Interviewer: What is the target, and where does the binder sit?

Designer: The target is Maturase K from Rotaria, possibly just one domain of it. The binder, a nanobody, sits near the start of that sequence, against a strand and a neighbouring helix. All structures and binding effects here are predictions rather than measurements, and they may be mistaken.

Interviewer: The target sequence is: MIKLHSLTHLTMTLYNLEFDDFEEFLLKLCSPLQLFDAKIKSRDRSYLNADRWERFISQNMTSLIRFTFRYSDIIDDEFELTFYHSLINRFTSSFWIDRKWFFKLFIKENELIYSIRPYQYVSRDRKLQI

The starting nanobody is: QVQLVESGGGLVQAGGSLRLSCAASGSISSSNIIGWYRQAPGKQRELVAAIFGNGATIYADSVKGRFTLSRDNAKNTVYLQMNSLKPEDTAVYYCNVLSGSNYWGQGTQVTVSS

Folding the sequences together gives this model.
């Protein structure tokens, strides 16, 4: 079996993809990714599960150096910030901190935007907002 | 075992459109993920886009908004609609099942002239 062993950088936009399908895609891609940049337009809140990401990356993406992730979802009447607090506060384990992958949360118009970005030196760097 | 055959390539001016077809010799399972790849001379093959059995899609940022995947299960065919083509899109295009096949077809040549 010949796999895409030369694929080390992947920058993609994903539409209507549940996290289960996204995991399957990455497993079937079977590539030693070093840089992964994904923009996901989905209503699947599973993308906010820090423990699930940690397990998946630790087990299946061992070459990963740079992880950039932007997830967006529409804010509706069922939106509840305290529920999001319980999910997003778990992006603070040693796994994330040691890799310098910083979580940010924004609300822009009617859209909730989650991003995980690598550390970058900036003299006027901004603190994470929740 | 599914065999996939690419077609629909050609020569087109920048800004033009082409539709590529990926025809399967047998049923494409709903669990199969079909990927379109491209390879320009002297470059590595890269993933351009992929489509799941349920219709979910993934696009490389270089083609996002210009390329559209669709799937016709009755014909066992996946289509790649390529709009607003650029000279940088010039390549041989291949389709294949993700992780399921070591075999690549001859591909279909797309040439975009400036």

Numbering runs sequentially along each chain, with no antibody scheme. What does I58W do?

Designer: The binder's Ile58, in CDR2, rests against the target's Met12, Leu14, Leu17 and Phe25. With tryptophan, predicted affinity is much lower, and no reliable binding arrangement emerges. The double ring is probably too large for this hydrophobic patch between strand and helix.

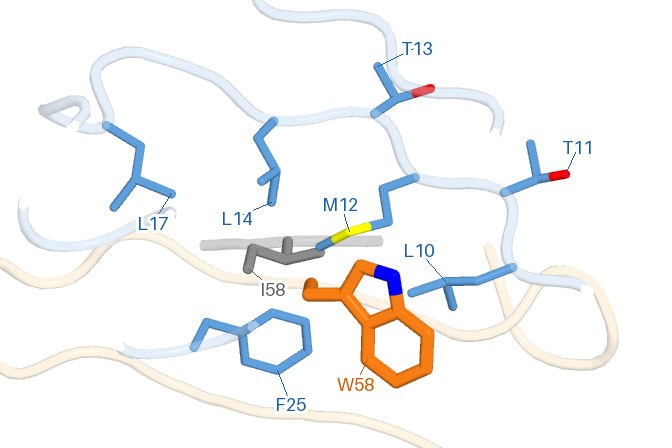
I58W is shown with the old side chain gray, the new one orange, and target residues including Met12, Leu14, Leu17 and Phe25 blue. These views use one predicted model apiece and draw its polar contacts as dashes; the text follows the consensus of the predictions, so the two can differ.

Interviewer: And I58Q, at the same position?

Designer: This replaces the same isoleucine on the same patch, and the predicted loss is large. The variant cannot be placed with confidence. Glutamine is much slimmer than tryptophan, so the likely trouble is burying a polar amide among nonpolar side chains.

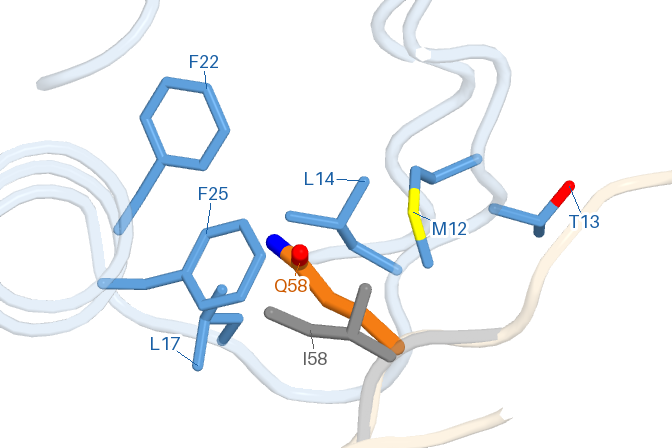
I58Q is laid onto the parent's pose beside target Met12, Leu14, Leu17, Phe22 and Phe25.

Interviewer: What about Y59D?

Designer: The binder's Tyr59 makes a backbone-to-backbone hydrogen bond with target Thr13 and leans on target Tyr15. Predicted affinity is higher, so this variant becomes the parent, the design that further mutations build on. Aspartate keeps both interactions, so the contacts don't explain the gain, though they suggest that no aromatic ring is needed here.

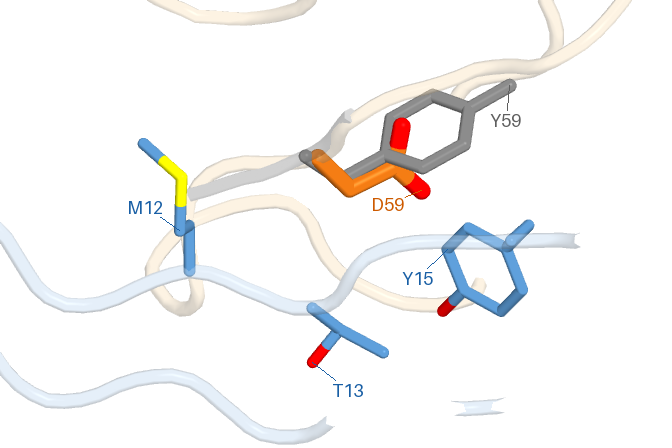
Y59D is shown with target Met12, Thr13 and Tyr15.

Interviewer: How does F52L fare?

Designer: Phe52, in CDR2, lies against the target's Leu17, Asp21 and Phe25. Leucine brings a large predicted loss and leaves the binding geometry uncertain. It is still hydrophobic, which suggests that this spot depends on the reach and flat face of the ring.

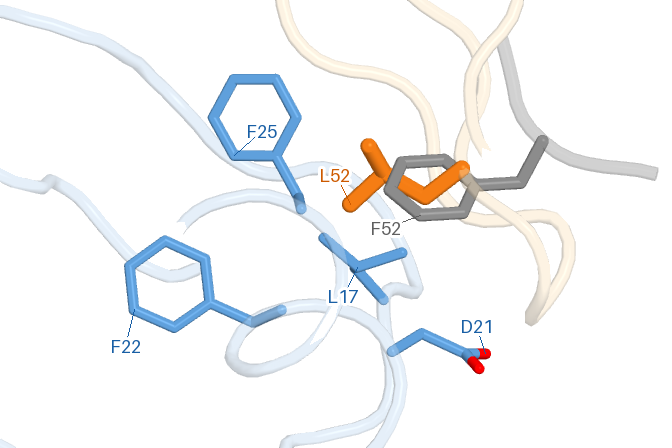
F52L is laid onto the parent's pose near target Leu17, Asp21, Phe22 and Phe25.

Interviewer: What happens with S101D?

Designer: Ser101, in CDR3, only grazes target Met1. Predicted affinity is about the same, and the parent stays. The aspartate finds no lasting partner, so its charge probably sits outside the working interface.

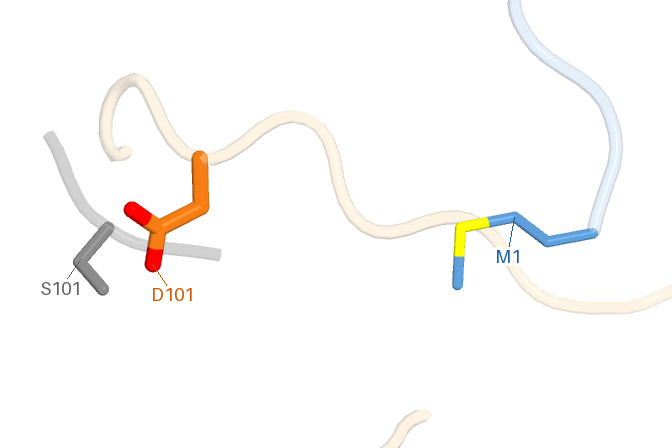
S101D is shown with target Met1.

Interviewer: And A50W?

Designer: Ala50, in CDR2, just brushes target Phe25. The mutation gives a predicted loss. Tryptophan does press against Phe25, but the binder's Leu47 loses its own contact with that ring, and its Asn54 loses a hydrogen bond to target Asp21. The added bulk may push its neighbours out of position.

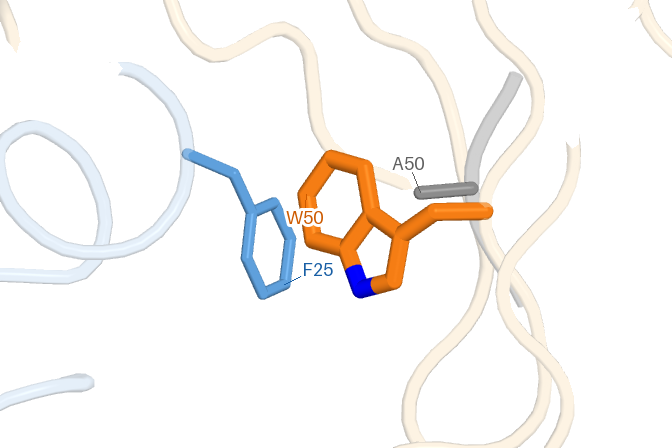
A50W appears beside target Phe25.

Interviewer: What does I58D do?

Designer: It removes the isoleucine that meets target Met12, Leu14, Leu17 and Phe25. Predicted affinity is far lower, with no dependable model of the complex. Aspartate would presumably have to shed water to enter a patch that offers its charge nothing in return.

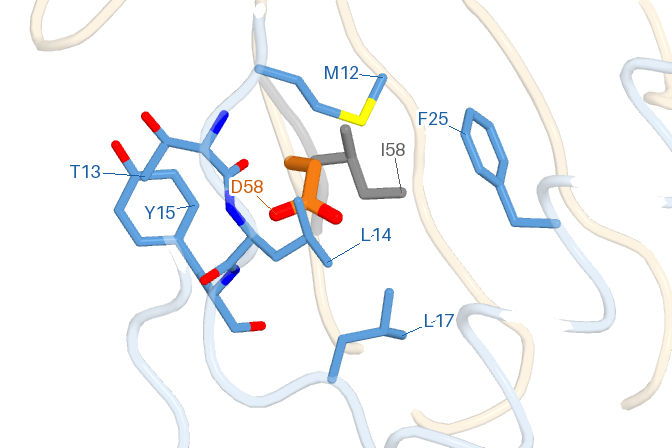
I58D is laid onto the parent's pose among target Met12, Leu14, Leu17 and Phe25.

Interviewer: How about A56S?

Designer: The binder's Ala56 sets its methyl group against target Leu17. The predicted loss is large, and the variant has no convincing placement. Serine adds only a hydroxyl, so I infer that this small contact tolerates polarity poorly.

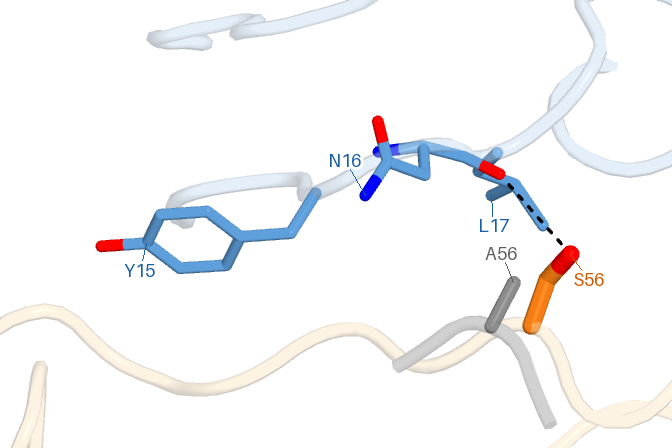
A56S is shown with target Tyr15, Asn16 and Leu17.

Interviewer: What comes of I33F?

Designer: In the parent, Ile33 of CDR1 touches target Phe25. Predicted affinity is lower with phenylalanine. The new ring also reaches Phe25, but the binder's Leu47 and Phe52 both lose contact with it, and the bond from binder Asn54 to target Asp21 goes too. As with A50W, crowding around Phe25 is a plausible cause.

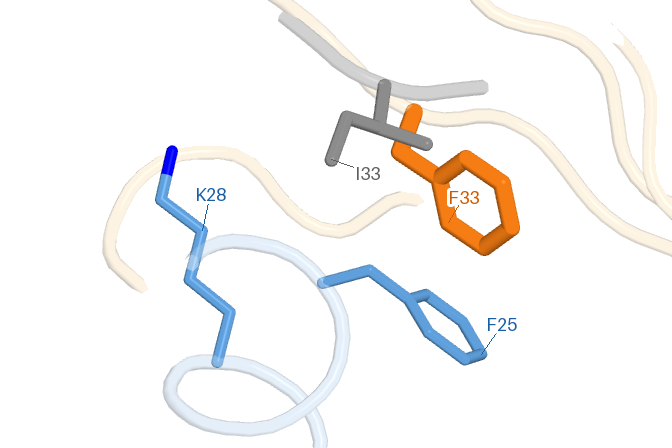
I33F appears with target Phe25 and Lys28.

Interviewer: And A50P?

Designer: This changes the alanine that lightly touches target Phe25. The result is a large predicted loss, with no trustworthy bound structure. Proline restricts the backbone and removes its amide hydrogen, which may distort the start of CDR2. Taken with the tryptophan variant, this suggests the position suits a small residue with an ordinary backbone.

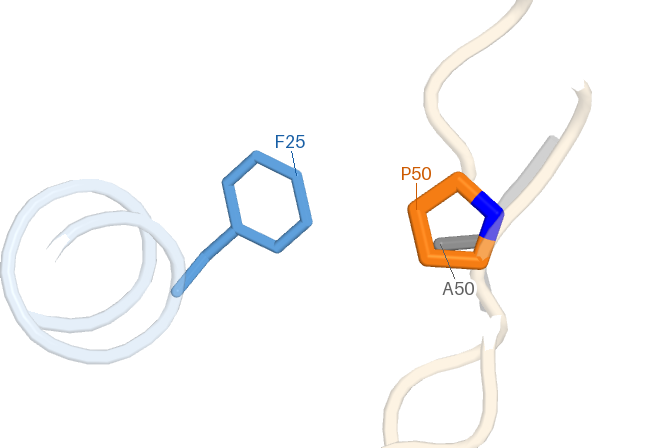
A50P is shown beside target Phe25.

Interviewer: What does N54L change?

Designer: The binder's Asn54 hydrogen-bonds to target Asp21. Predicted affinity is essentially unchanged, so the parent keeps asparagine. Leucine makes no steady contact. Elsewhere, binder Ile58 picks up target Phe22 and binder Asp61 picks up target Met12, while binder Leu47 leaves target Phe25. Either the hydrogen bond contributes little or these shifts offset its removal.

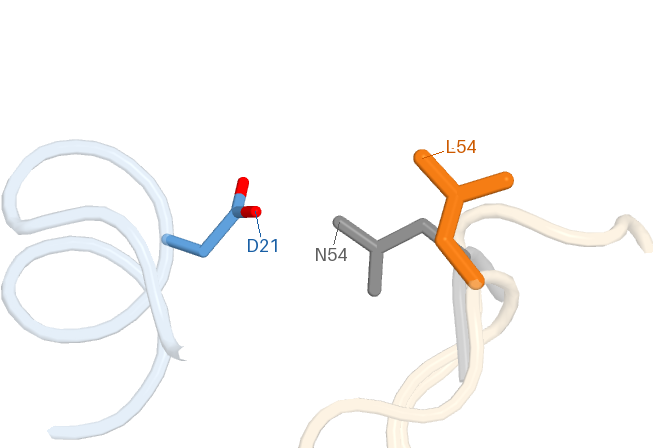
N54L is shown with target Asp21.

Interviewer: How does I58F fare?

Designer: Again the starting point is isoleucine against target Met12, Leu14, Leu17 and Phe25. Predicted affinity is much lower, and no clear binding mode appears. With two aromatics, an amide and an acid all disfavored, the patch seems to need both nonpolar chemistry and a compact shape.

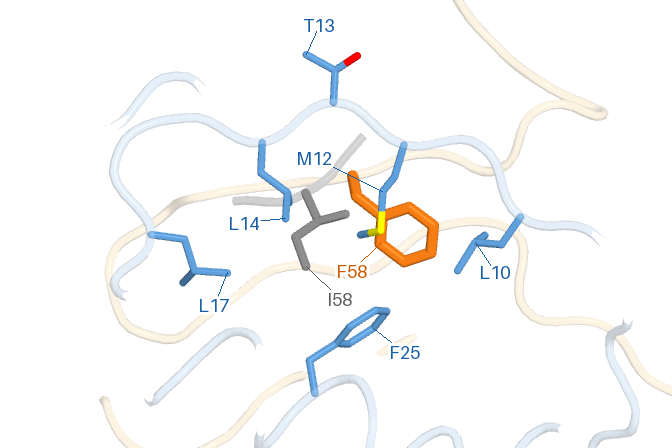
I58F appears among target Leu10, Met12, Leu14, Leu17 and Phe25.

Interviewer: What about G100F?

Designer: Gly100, in CDR3, has only a glancing contact with target Met1. There is a predicted loss. Phenylalanine finds no stable hold on the target, so the contacts say little about why. Glycine may permit a loop shape that the larger residue hinders.

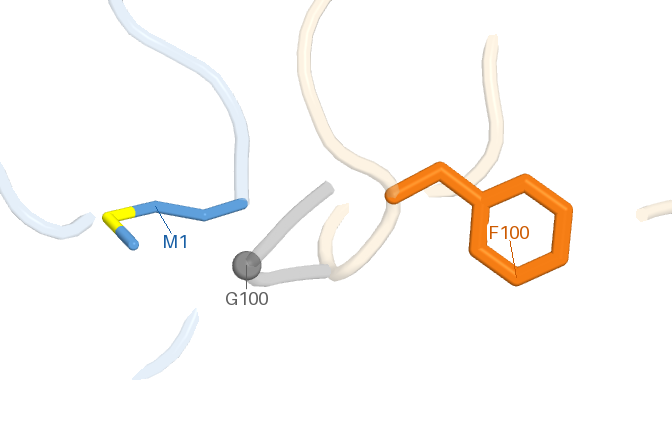
G100F is shown near target Met1, with the old binder laid onto the new pose.

Interviewer: And L98I?

Designer: Leu98, in CDR3, rests on target Phe25. This mutation gives a predicted gain and joins Y59D in the parent. Isoleucine keeps Phe25 and also reaches target Lys28 and Leu29. The binder's Arg45, Tyr94 and Tyr103 gain contacts with the target's Leu4, Ile2 and Met1, respectively. Branching closer to the backbone may fit the helix better without adding volume.

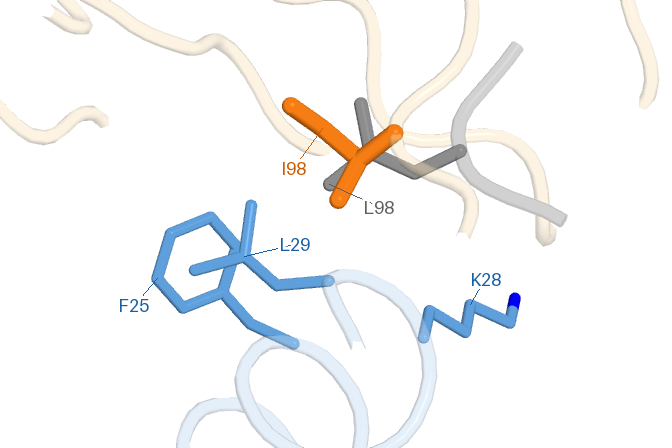
L98I is shown with target Phe25, Lys28 and Leu29.

Interviewer: What happens with Y103F?

Designer: The binder's Tyr103 now lies against target Met1. Predicted affinity holds about level, and tyrosine stays. Phenylalanine makes the same contact, so the hydroxyl appears to add little.

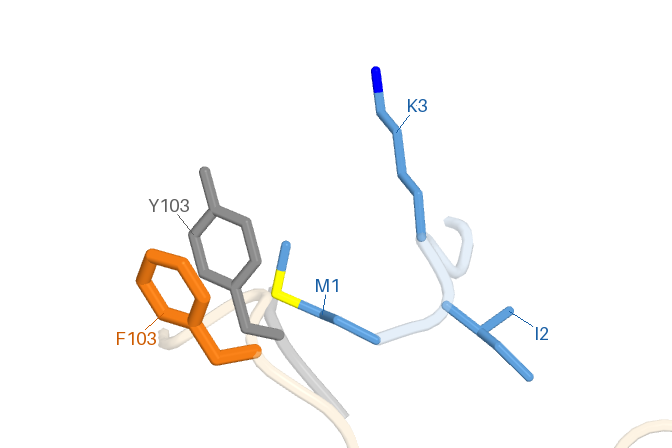
Y103F appears with target Met1, Ile2 and Lys3.

Interviewer: What does T57M do?

Designer: Thr57, in CDR2, pairs its backbone with that of target Tyr15. There is no clear predicted gain or loss, so the parent stands. Methionine keeps the hydrogen bond and adds packing against Tyr15. The binder's Tyr37, Ile58 and Asp61 gain contacts with target Leu29, Phe22 and Met12, respectively. However, binder Ser31 and Asn54 lose their hydrogen bonds to target Lys28 and Asp21, and binder Leu47 comes off target Phe25. These changes may roughly cancel.

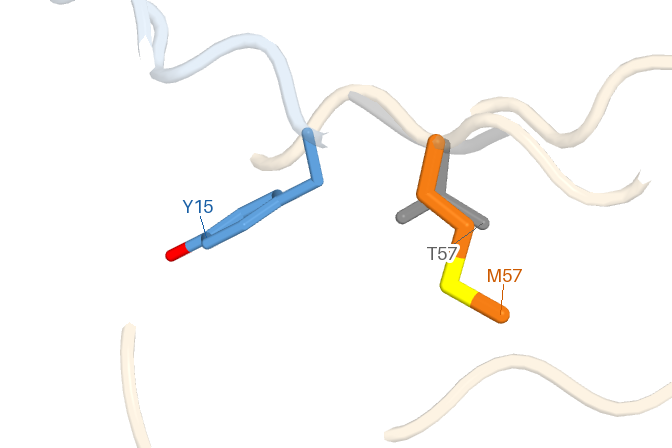
T57M is shown beside target Tyr15.

Interviewer: And T57R?

Designer: It replaces the same threonine, backbone-bonded to target Tyr15. Predicted affinity is higher, and the mutation is kept. Arginine preserves that bond, lies against Tyr15 and brings the same added contacts as methionine. The binder's Ser31 and Asn54 again lose their hydrogen bonds, and its Asp59 loses one that it makes to Tyr15 in the parent, but its Leu47 stays on target Phe25. Since methionine also packs against Tyr15, that alone cannot explain the gain. The retained contact or the positive charge may help.

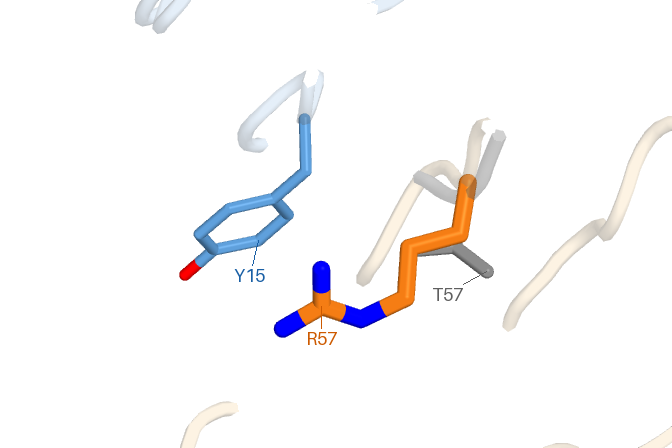
T57R is shown beside target Tyr15.

Interviewer: Which design comes out best overall?

Designer: The one carrying T57R, Y59D and L98I. Its predicted affinity is much higher than the starting nanobody's, and its interface is modelled with confidence.

Its sequence is: QVQLVESGGGLVQAGGSLRLSCAASGSISSSNIIGWYRQAPGKQRELVAAIFGNGARIDADSVKGRFTLSRDNAKNTVYLQMNSLKPEDTAVYYCNVISGSNYWGQGTQVTVSS

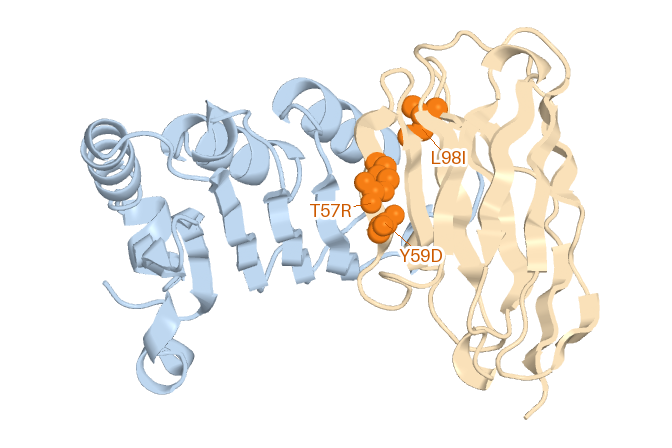
The whole final complex shows the target in pale blue and the binder in pale orange, with the T57R, Y59D and L98I side chains as orange spheres.

Interviewer: So what does this target want from a binder?

Designer: The predictions favor a closely fitted hydrophobic core. That means the binder's compact, aliphatic Ile58 between the target's strand and helix, aromatic Phe52 against target Leu17 and Phe25, and small, nonpolar Ala56 against Leu17. Around Phe25, they favor isoleucine at binder positions 33 and 98 and alanine at 50.

Along the target's strand, binder positions 57, 59 and 61 form backbone hydrogen bonds with Tyr15, Thr13 and Thr11. Charged side chains suit this stretch, with arginine favored at 57 and aspartate at 59. Binder Asp61 also forms a modelled salt bridge to target Lys39, though no variant tests it.

The predictions argue against polar or aromatic residues at binder position 58, a hydroxyl at 56, losing the ring at 52, proline at 50, and bulky rings at 33, 50 or 100. Positions 54, 101 and 103 tolerate the mutations tried, with no predicted gain.